User: The target is a DUF86 domain-containing protein from Massilia glaciei: METMITDPDTAKKINALLLEVSRLLDASAGIMAESACSASEKSNYISVVGQLLSIIGLDALNEIYKMHPHLLPDGYYLPGAGQE

The starting binder is a nanobody: QVQLQESGGGLVQAGGSLRLSCAASGHTFSVRTMGWFRQAPGKEREFVGAIILASDATSYADSVKDRFTISRDNAKNTVYLEMNNLKPEDTAVYYCAARPSAAMITPKEEEYNYWGQGTQVTVSS

Here is the predicted structure of the unmutated complex.
Amino acid sequence: METMITDPDTAKKINALLLEVSRLLDASAGIMAESACSASEKSNYISVVGQLLSIIGLDALNEIYKMHPHLLPDGYYLPGAGQE
Amino acid sequence: QVQLQESGGGLVQAGGSLRLSCAASGHTFSVRTMGWFRQAPGKEREFVGAIILASDATSYADSVKDRFTISRDNAKNTVYLEMNNLKPEDTAVYYCAARPSAAMITPKEEEYNYWGQGTQVTVSS
Repeated sequence: METMITDPDTAKKINALLLEVSRLLDASAGIMAESACSASEKSNYISVVGQLLSIIGLDALNEIYKMHPHLLPDGYYLPGAGQE
Repeated sequence: QVQLQESGGGLVQAGGSLRLSCAASGHTFSVRTMGWFRQAPGKEREFVGAIILASDATSYADSVKDRFTISRDNAKNTVYLEMNNLKPEDTAVYYCAARPSAAMITPKEEEYNYWGQGTQVTVSS
């Protein structure tokens, strides 16, 4: 795969922002899970959040951590390395 | 409210295999990652591994990597821990845990909101 971000300071800043975006997306799924919405609506929305988090994790964060492994939070792993 | 119930624990000889199950019930829309922890006598509870339910993506602690496998059933409310090539040091109470986040797998127990009561696994030499 092509190197996404080689500059360490840039990688650090973007990593922090992507982790925060991931937290916000999770929060929105939590709102839906606790809502009065139908089971079908909950399932559909939470599935969309899952897809967004997979793209962020596998296509952006995982690529950052390959170049800058020290930015990965202690003990955390991104799931299933995609080979694309 | 989410309830988690582990099953499948027991006594097994070293080198053997065992499969644990964890069933989630209640408000399962809040169950987005399910994981396994264990606590050996006199030790801190430690992360074993977890699975993100939306993607089936998994991660494992180094001590169990390549020996343990986490999977789930088609209903998406039950996960399994398949333990192979068991060693006496795997002896512990195994806990199922769940969290409402699918962002990253975390080994930090304080990030898991729901816990089972635990099931004993004893590996004899």

How does it sit on the target?

Advisor: CDR1 lies against the target's helices, with binder F29 touching target A33, A39, K42, S43 and I46. Target D26 forms a salt bridge with binder R32 and hydrogen bonds with CDR3. CDR2 and CDR3 also meet the target loop around Y76 and Y77.

Numbering is sequential along each chain, not by an antibody scheme. All structures and outcomes here are model predictions, untested by experiment.

User: What does R32S do in CDR1?

Advisor: It scores below the starting design, so R32 stays. Serine lacks the charge and reach behind arginine's salt bridge to target D26. That loss may be the cause, but the variant's pose is too uncertain to read new contacts from.

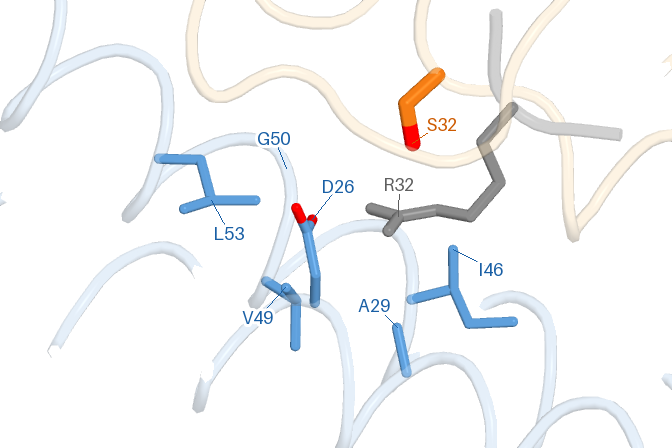
R32S, with the old side chain gray, the new one orange, and target residues including D26, A29 and I46 blue. Dashes in these pictures mark polar contacts in a single prediction; a bond that most other predictions lack is treated as absent in the text.

User: And A103F in CDR3?

Advisor: This replacement is predicted to be advantageous and is carried forward. Alanine offers a backbone hydrogen bond to target D26, whereas phenylalanine rests against target L19, S22, R23 and Y76. The ring probably fills space between helix and loop that a methyl group cannot. Binder T106 also gains a hydrogen bond to the backbone of target G75.

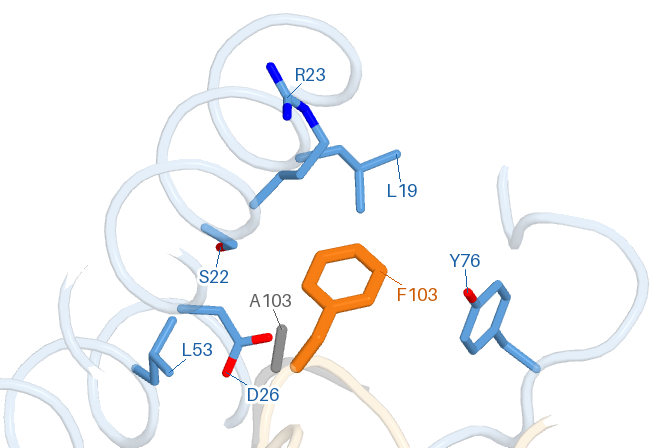
A103F beside target L19, S22, R23 and Y76.

User: How does A57I fare in CDR2?

Advisor: It scores above the A103F design and is kept. Alanine only grazes target L58, P79 and G80, while isoleucine settles against S54, L58 and P79. Binder T58 loses its backbone hydrogen bond with target G80, and binder R32 gains one to the backbone of target D26. Fuller nonpolar packing plausibly explains the benefit.

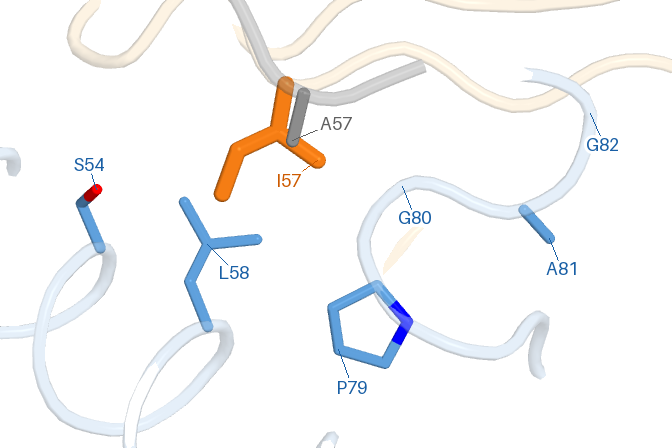
A57I with target S54, L58 and P79.

User: What about M104I in CDR3?

Advisor: By the score it is inferior to the best design so far, and M104 remains. Methionine touches target Y76 and P79, but the shorter, branched isoleucine reaches only Y76. Neighbouring binder F103 also trades its contact with target Y76 for one with D26. Methionine's flexible chain may fit this spot better.

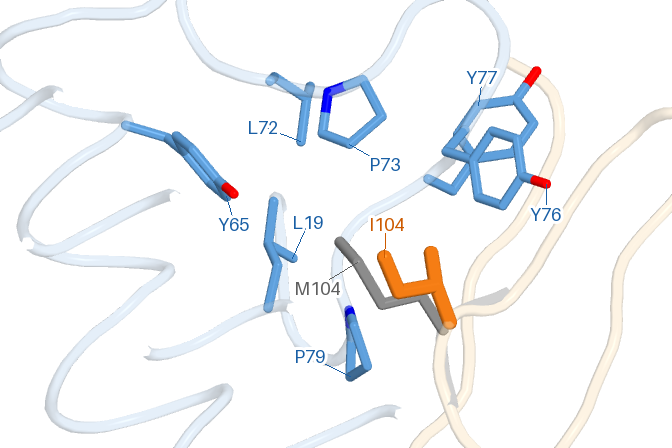
M104I near target Y76 and P79.

User: What happens with A102M, in the same loop?

Advisor: The variant is superior by the score and becomes the best design so far. The backbone hydrogen bond to target D26 persists, and methionine adds contacts with target I46, V49 and L53. Covering this hydrophobic patch apparently outweighs losses elsewhere, including the salt bridge from binder R32 to target D26.

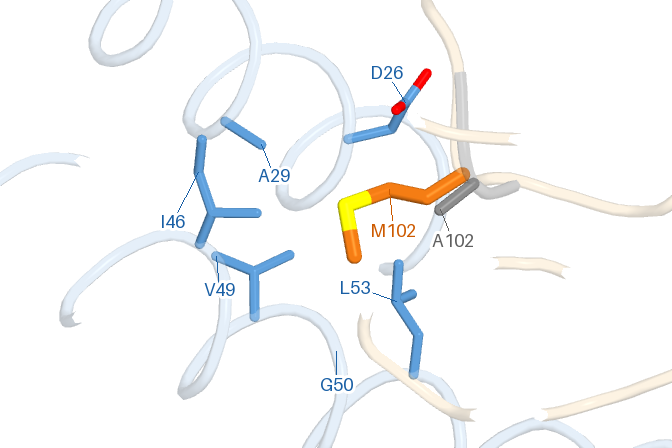
A102M with target D26, I46, V49 and L53.

User: And S30H/P107G, in CDR1 and CDR3?

Advisor: Together they score above the best design so far, and both are kept. Histidine preserves serine's hydrogen bond to target E34 and also leans against that residue, though binder H27 loses its own E34 contacts. Glycine exchanges proline's packing against target Y77 for a backbone hydrogen bond with target G75, perhaps helped by its flexibility and free amide hydrogen. Neither replacement appears alone, so the credit cannot be divided.

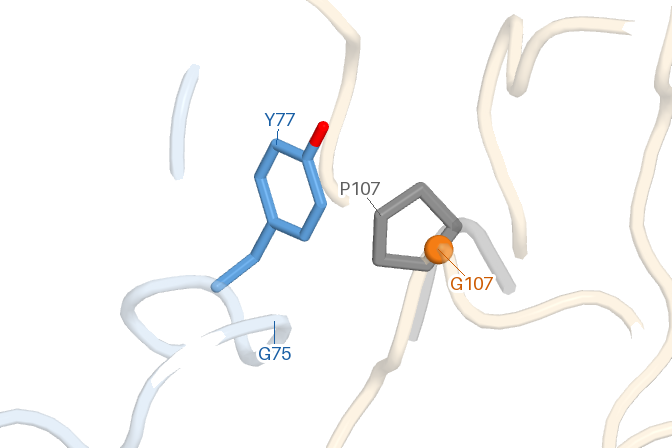
P107G beside target G75 and Y77.

User: What comes of I57L/M102V?

Advisor: The pair is predicted to be severely damaging, so I57 and M102 stay. Leucine still meets target S54 and L58 but misses P79. Valine keeps the backbone bond to target D26, yet touches D26 and L53 instead of I46, V49 and G50, where methionine now lies. Side-chain shape and reach seem to matter beyond hydrophobicity, although either replacement could account for most of the drop.

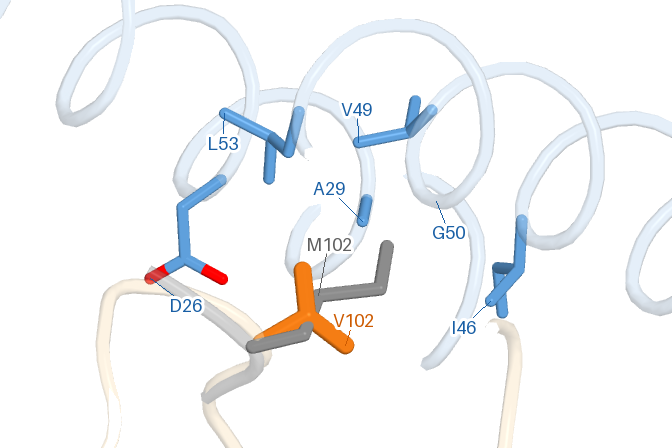
M102V with target D26, I46, V49, G50 and L53.

User: How about S101D/T106R, both in CDR3?

Advisor: This variant scores far below the best design so far and is dropped. Serine hydrogen-bonds to target D26, whereas aspartate brings a second negative charge close to it. Arginine retains threonine's contact with target Y76 but not its hydrogen bond to the G75 backbone. Charge repulsion is a likely contributor, though the two effects cannot be separated.

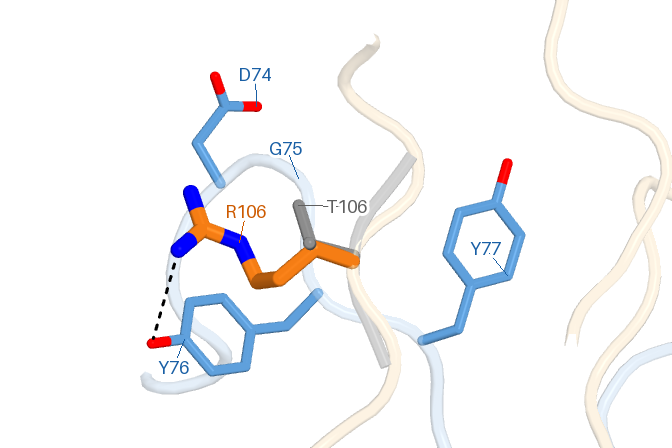
T106R near target D74, G75 and Y76.

User: What does I105Y do in that loop?

Advisor: It is far inferior by the score, and I105 stays. Isoleucine lies against target Y77, and their backbones share a hydrogen bond. Tyrosine instead contacts target L19, P73 and Y76, while binder F29, H30 and S59 each lose a contact. The larger ring seems to shift the binding pose, sacrificing the pairing with Y77.

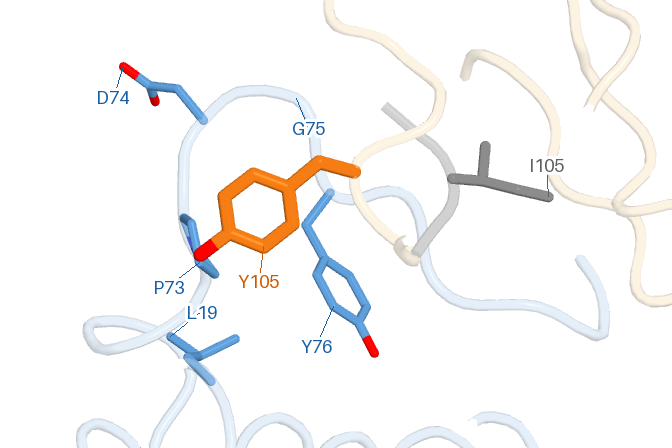
I105Y, with the old binder laid onto the new pose, near target L19, P73 and Y76.

User: And S59R in CDR2?

Advisor: It scores below the best design so far and is set aside. Like serine, arginine touches target Y77 and hydrogen-bonds to the L78 backbone, and it adds contacts with P79 and G80. However, binder I57 loses target S54 and P79, and binder T58 loses its backbone bond with target G80, which is present again since A102M. The long side chain may gain its contacts at its neighbours' expense.

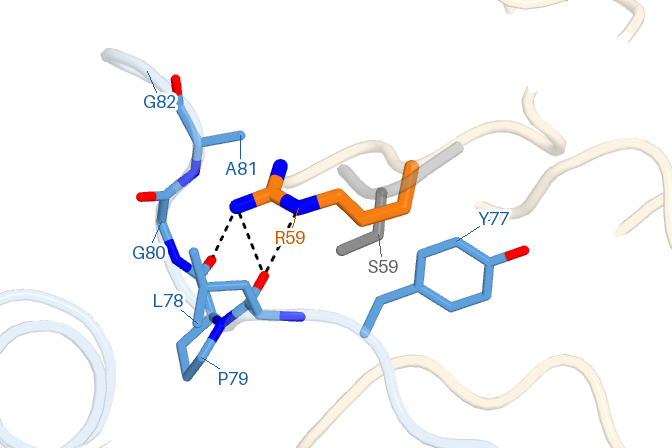
S59R along target Y77, L78, P79 and G80.

User: What is the outcome of M102Q?

Advisor: It is predicted to be tolerated, with no clear gain, so M102 remains. Glutamine keeps the backbone bond to target D26 and the contact with V49, and hydrogen-bonds to the I46 backbone in place of packing against I46 and G50. Binder R32 also recovers its salt bridge. These polar interactions may offset the reduced packing.

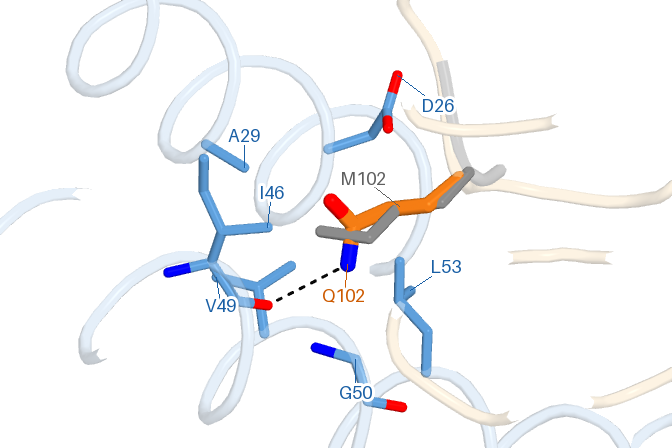
M102Q with target D26, I46 and V49.

User: How does M104W compare?

Advisor: Tryptophan is predicted to be damaging and is not adopted. Methionine now contacts only target Y76, while tryptophan reaches L61, Y65, L72, Y76 and P79. Those extra contacts do not explain the decline; the bulky ring may simply fit awkwardly.

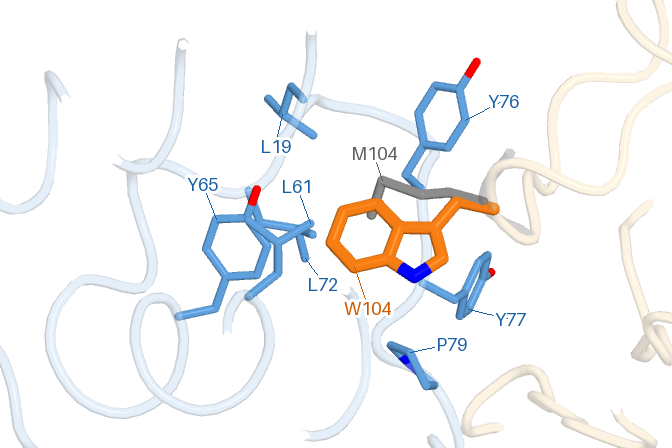
M104W among target L61, Y65, L72, Y76 and P79.

User: What about D56N/S59D in CDR2?

Advisor: The pair is inferior by the score, and neither is kept. Position 56 has no stable target contact with either residue. At 59, aspartate still touches target Y77 but bonds to the backbone of G82 instead of L78. Binder T58 and Y60 lose their backbone bonds with target G80 and A81. A disturbed loop pairing is a plausible cause, though S59D is not isolated here.

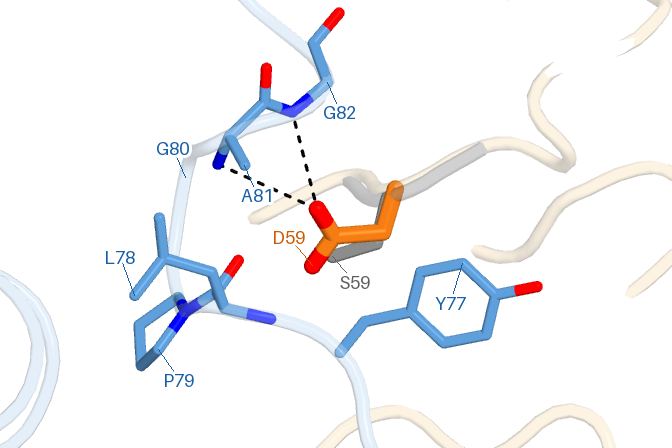
S59D beside target Y77, L78 and G82.

User: Back in CDR1, what does R32L do?

Advisor: It scores about level with the best design so far, which stays unchanged. Arginine by now only brushes target A29, G30, A33 and I46, and leucine makes no lasting contact. Unlike R32S in the starting design, this replacement has no salt bridge to remove, which may explain the difference.

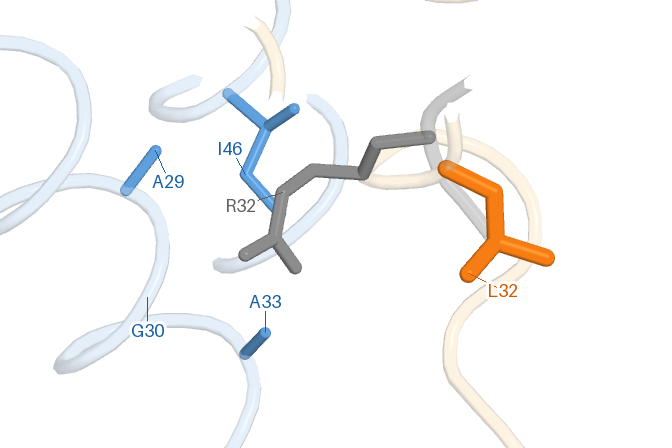
R32L near target A29, G30, A33 and I46.

User: And the combination F29S/R32L?

Advisor: It is predicted to be tolerated, but is not carried forward. Serine gives up phenylalanine's packing against target A33, A39, K42 and S43 for a hydrogen bond to the A33 backbone, while leucine now touches target I46. The aromatic ring thus appears dispensable, at least alongside L32.

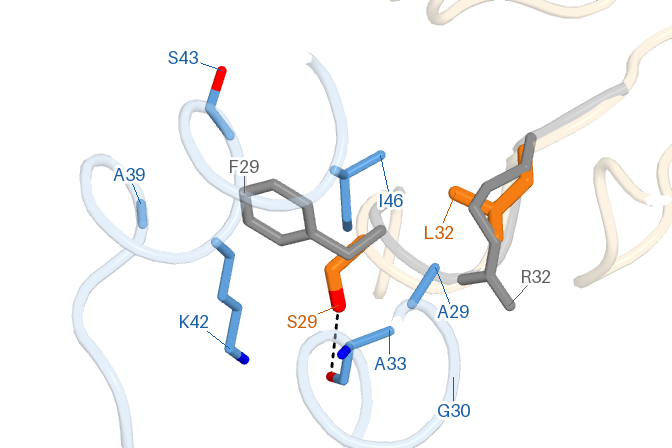
F29S/R32L with target A33, A39, K42, S43 and I46.

User: What happens with R32K?

Advisor: The score is essentially unchanged, and R32 stays. Lysine keeps the positive charge and rests against target A29, replacing arginine's glancing contacts. This again suggests that position 32 contributes little at this stage.

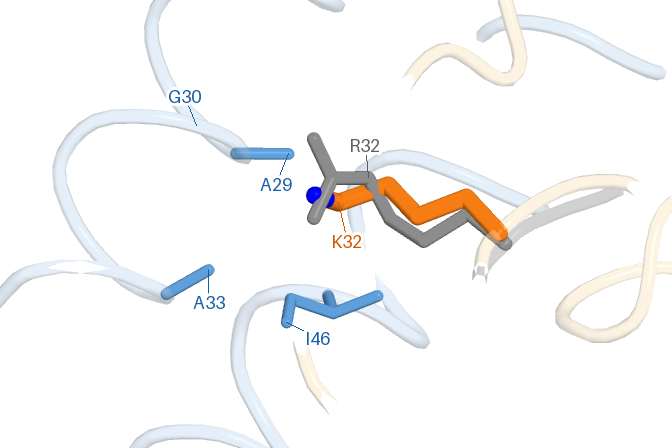
R32K beside target A29, G30 and A33.

User: How does D56Y fare in CDR2?

Advisor: It is neither superior nor inferior by the score, so D56 remains. Neither aspartate nor tyrosine holds a steady contact with the target, so the ring presumably has nothing to bury itself against.

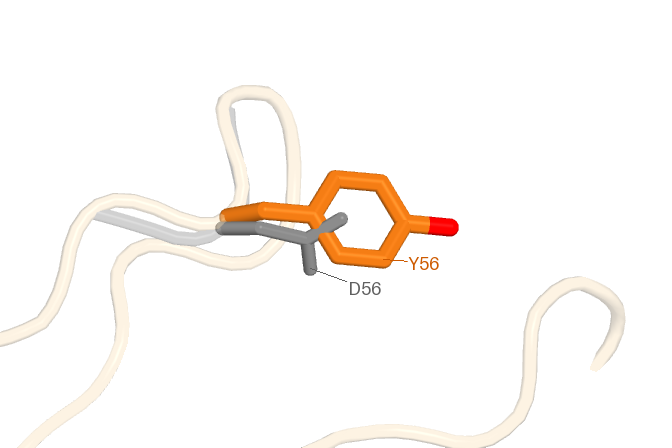
D56Y, with no target residue close enough to be drawn.

User: And T58M, in the same loop?

Advisor: It scores on a par with the best design so far, and T58 is retained. Both residues make the backbone hydrogen bond with target G80, which needs no particular side chain. Methionine adds a contact with target Q83, while binder M102 loses one with target G50, for no evident net benefit.

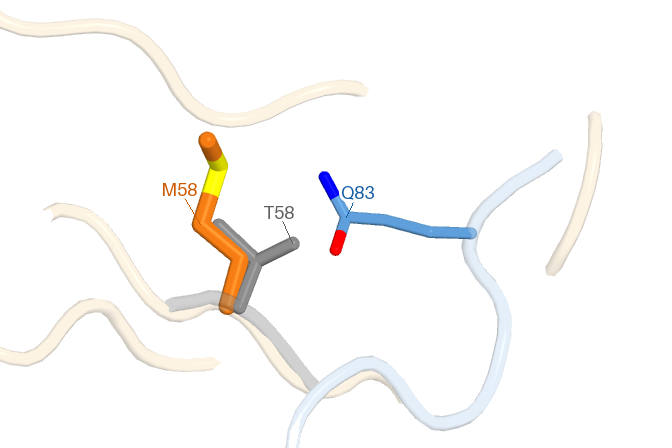
T58M next to target Q83.

User: Which design is best overall?

Advisor: It carries S30H/A57I/A102M/A103F/P107G, scores far above the start and has a confidently predicted interface. Its sequence is: QVQLQESGGGLVQAGGSLRLSCAASGHTFHVRTMGWFRQAPGKEREFVGAIILASDITSYADSVKDRFTISRDNAKNTVYLEMNNLKPEDTAVYYCAARPSMFMITGKEEEYNYWGQGTQVTVSS

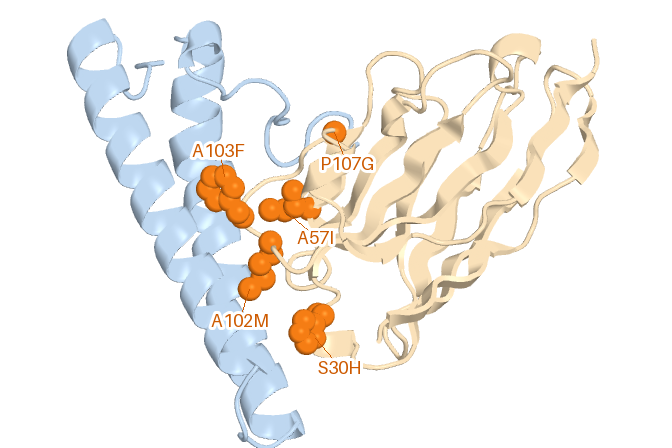
The whole final complex, with the target pale blue, the binder pale orange and the side chains that differ from the start as orange spheres.

User: What does this target want from a binder?

Advisor: The predictions favor an interface carried mainly by CDR3 and CDR2. Against the target's helices, they favor an aromatic ring at binder 103, a long unbranched side chain such as methionine or glutamine at 102, and isoleucine at 57. Target D26 is met by hydrogen bonds from binder S101 and the backbone of 102, so a negative charge there is probably best avoided.

Along the target loop from G75 to A81, they favor preserving the backbone pairing made by binder 58, 60, 105 and 107, with serine at 59, methionine at 104 and isoleucine at 105. Binder H30 and G107 are favored as a pair. Positions 56 and 58 look permissive, as do 29 and 32 once the other contacts are in place.

The predictions argue against tyrosine at 105, isoleucine or tryptophan at 104, arginine at 59, and the combinations I57L/M102V, S101D/T106R and D56N/S59D. Extra bulk is predicted to help where it replaces an alanine facing nonpolar target surface, but more contacts alone do not ensure a higher score.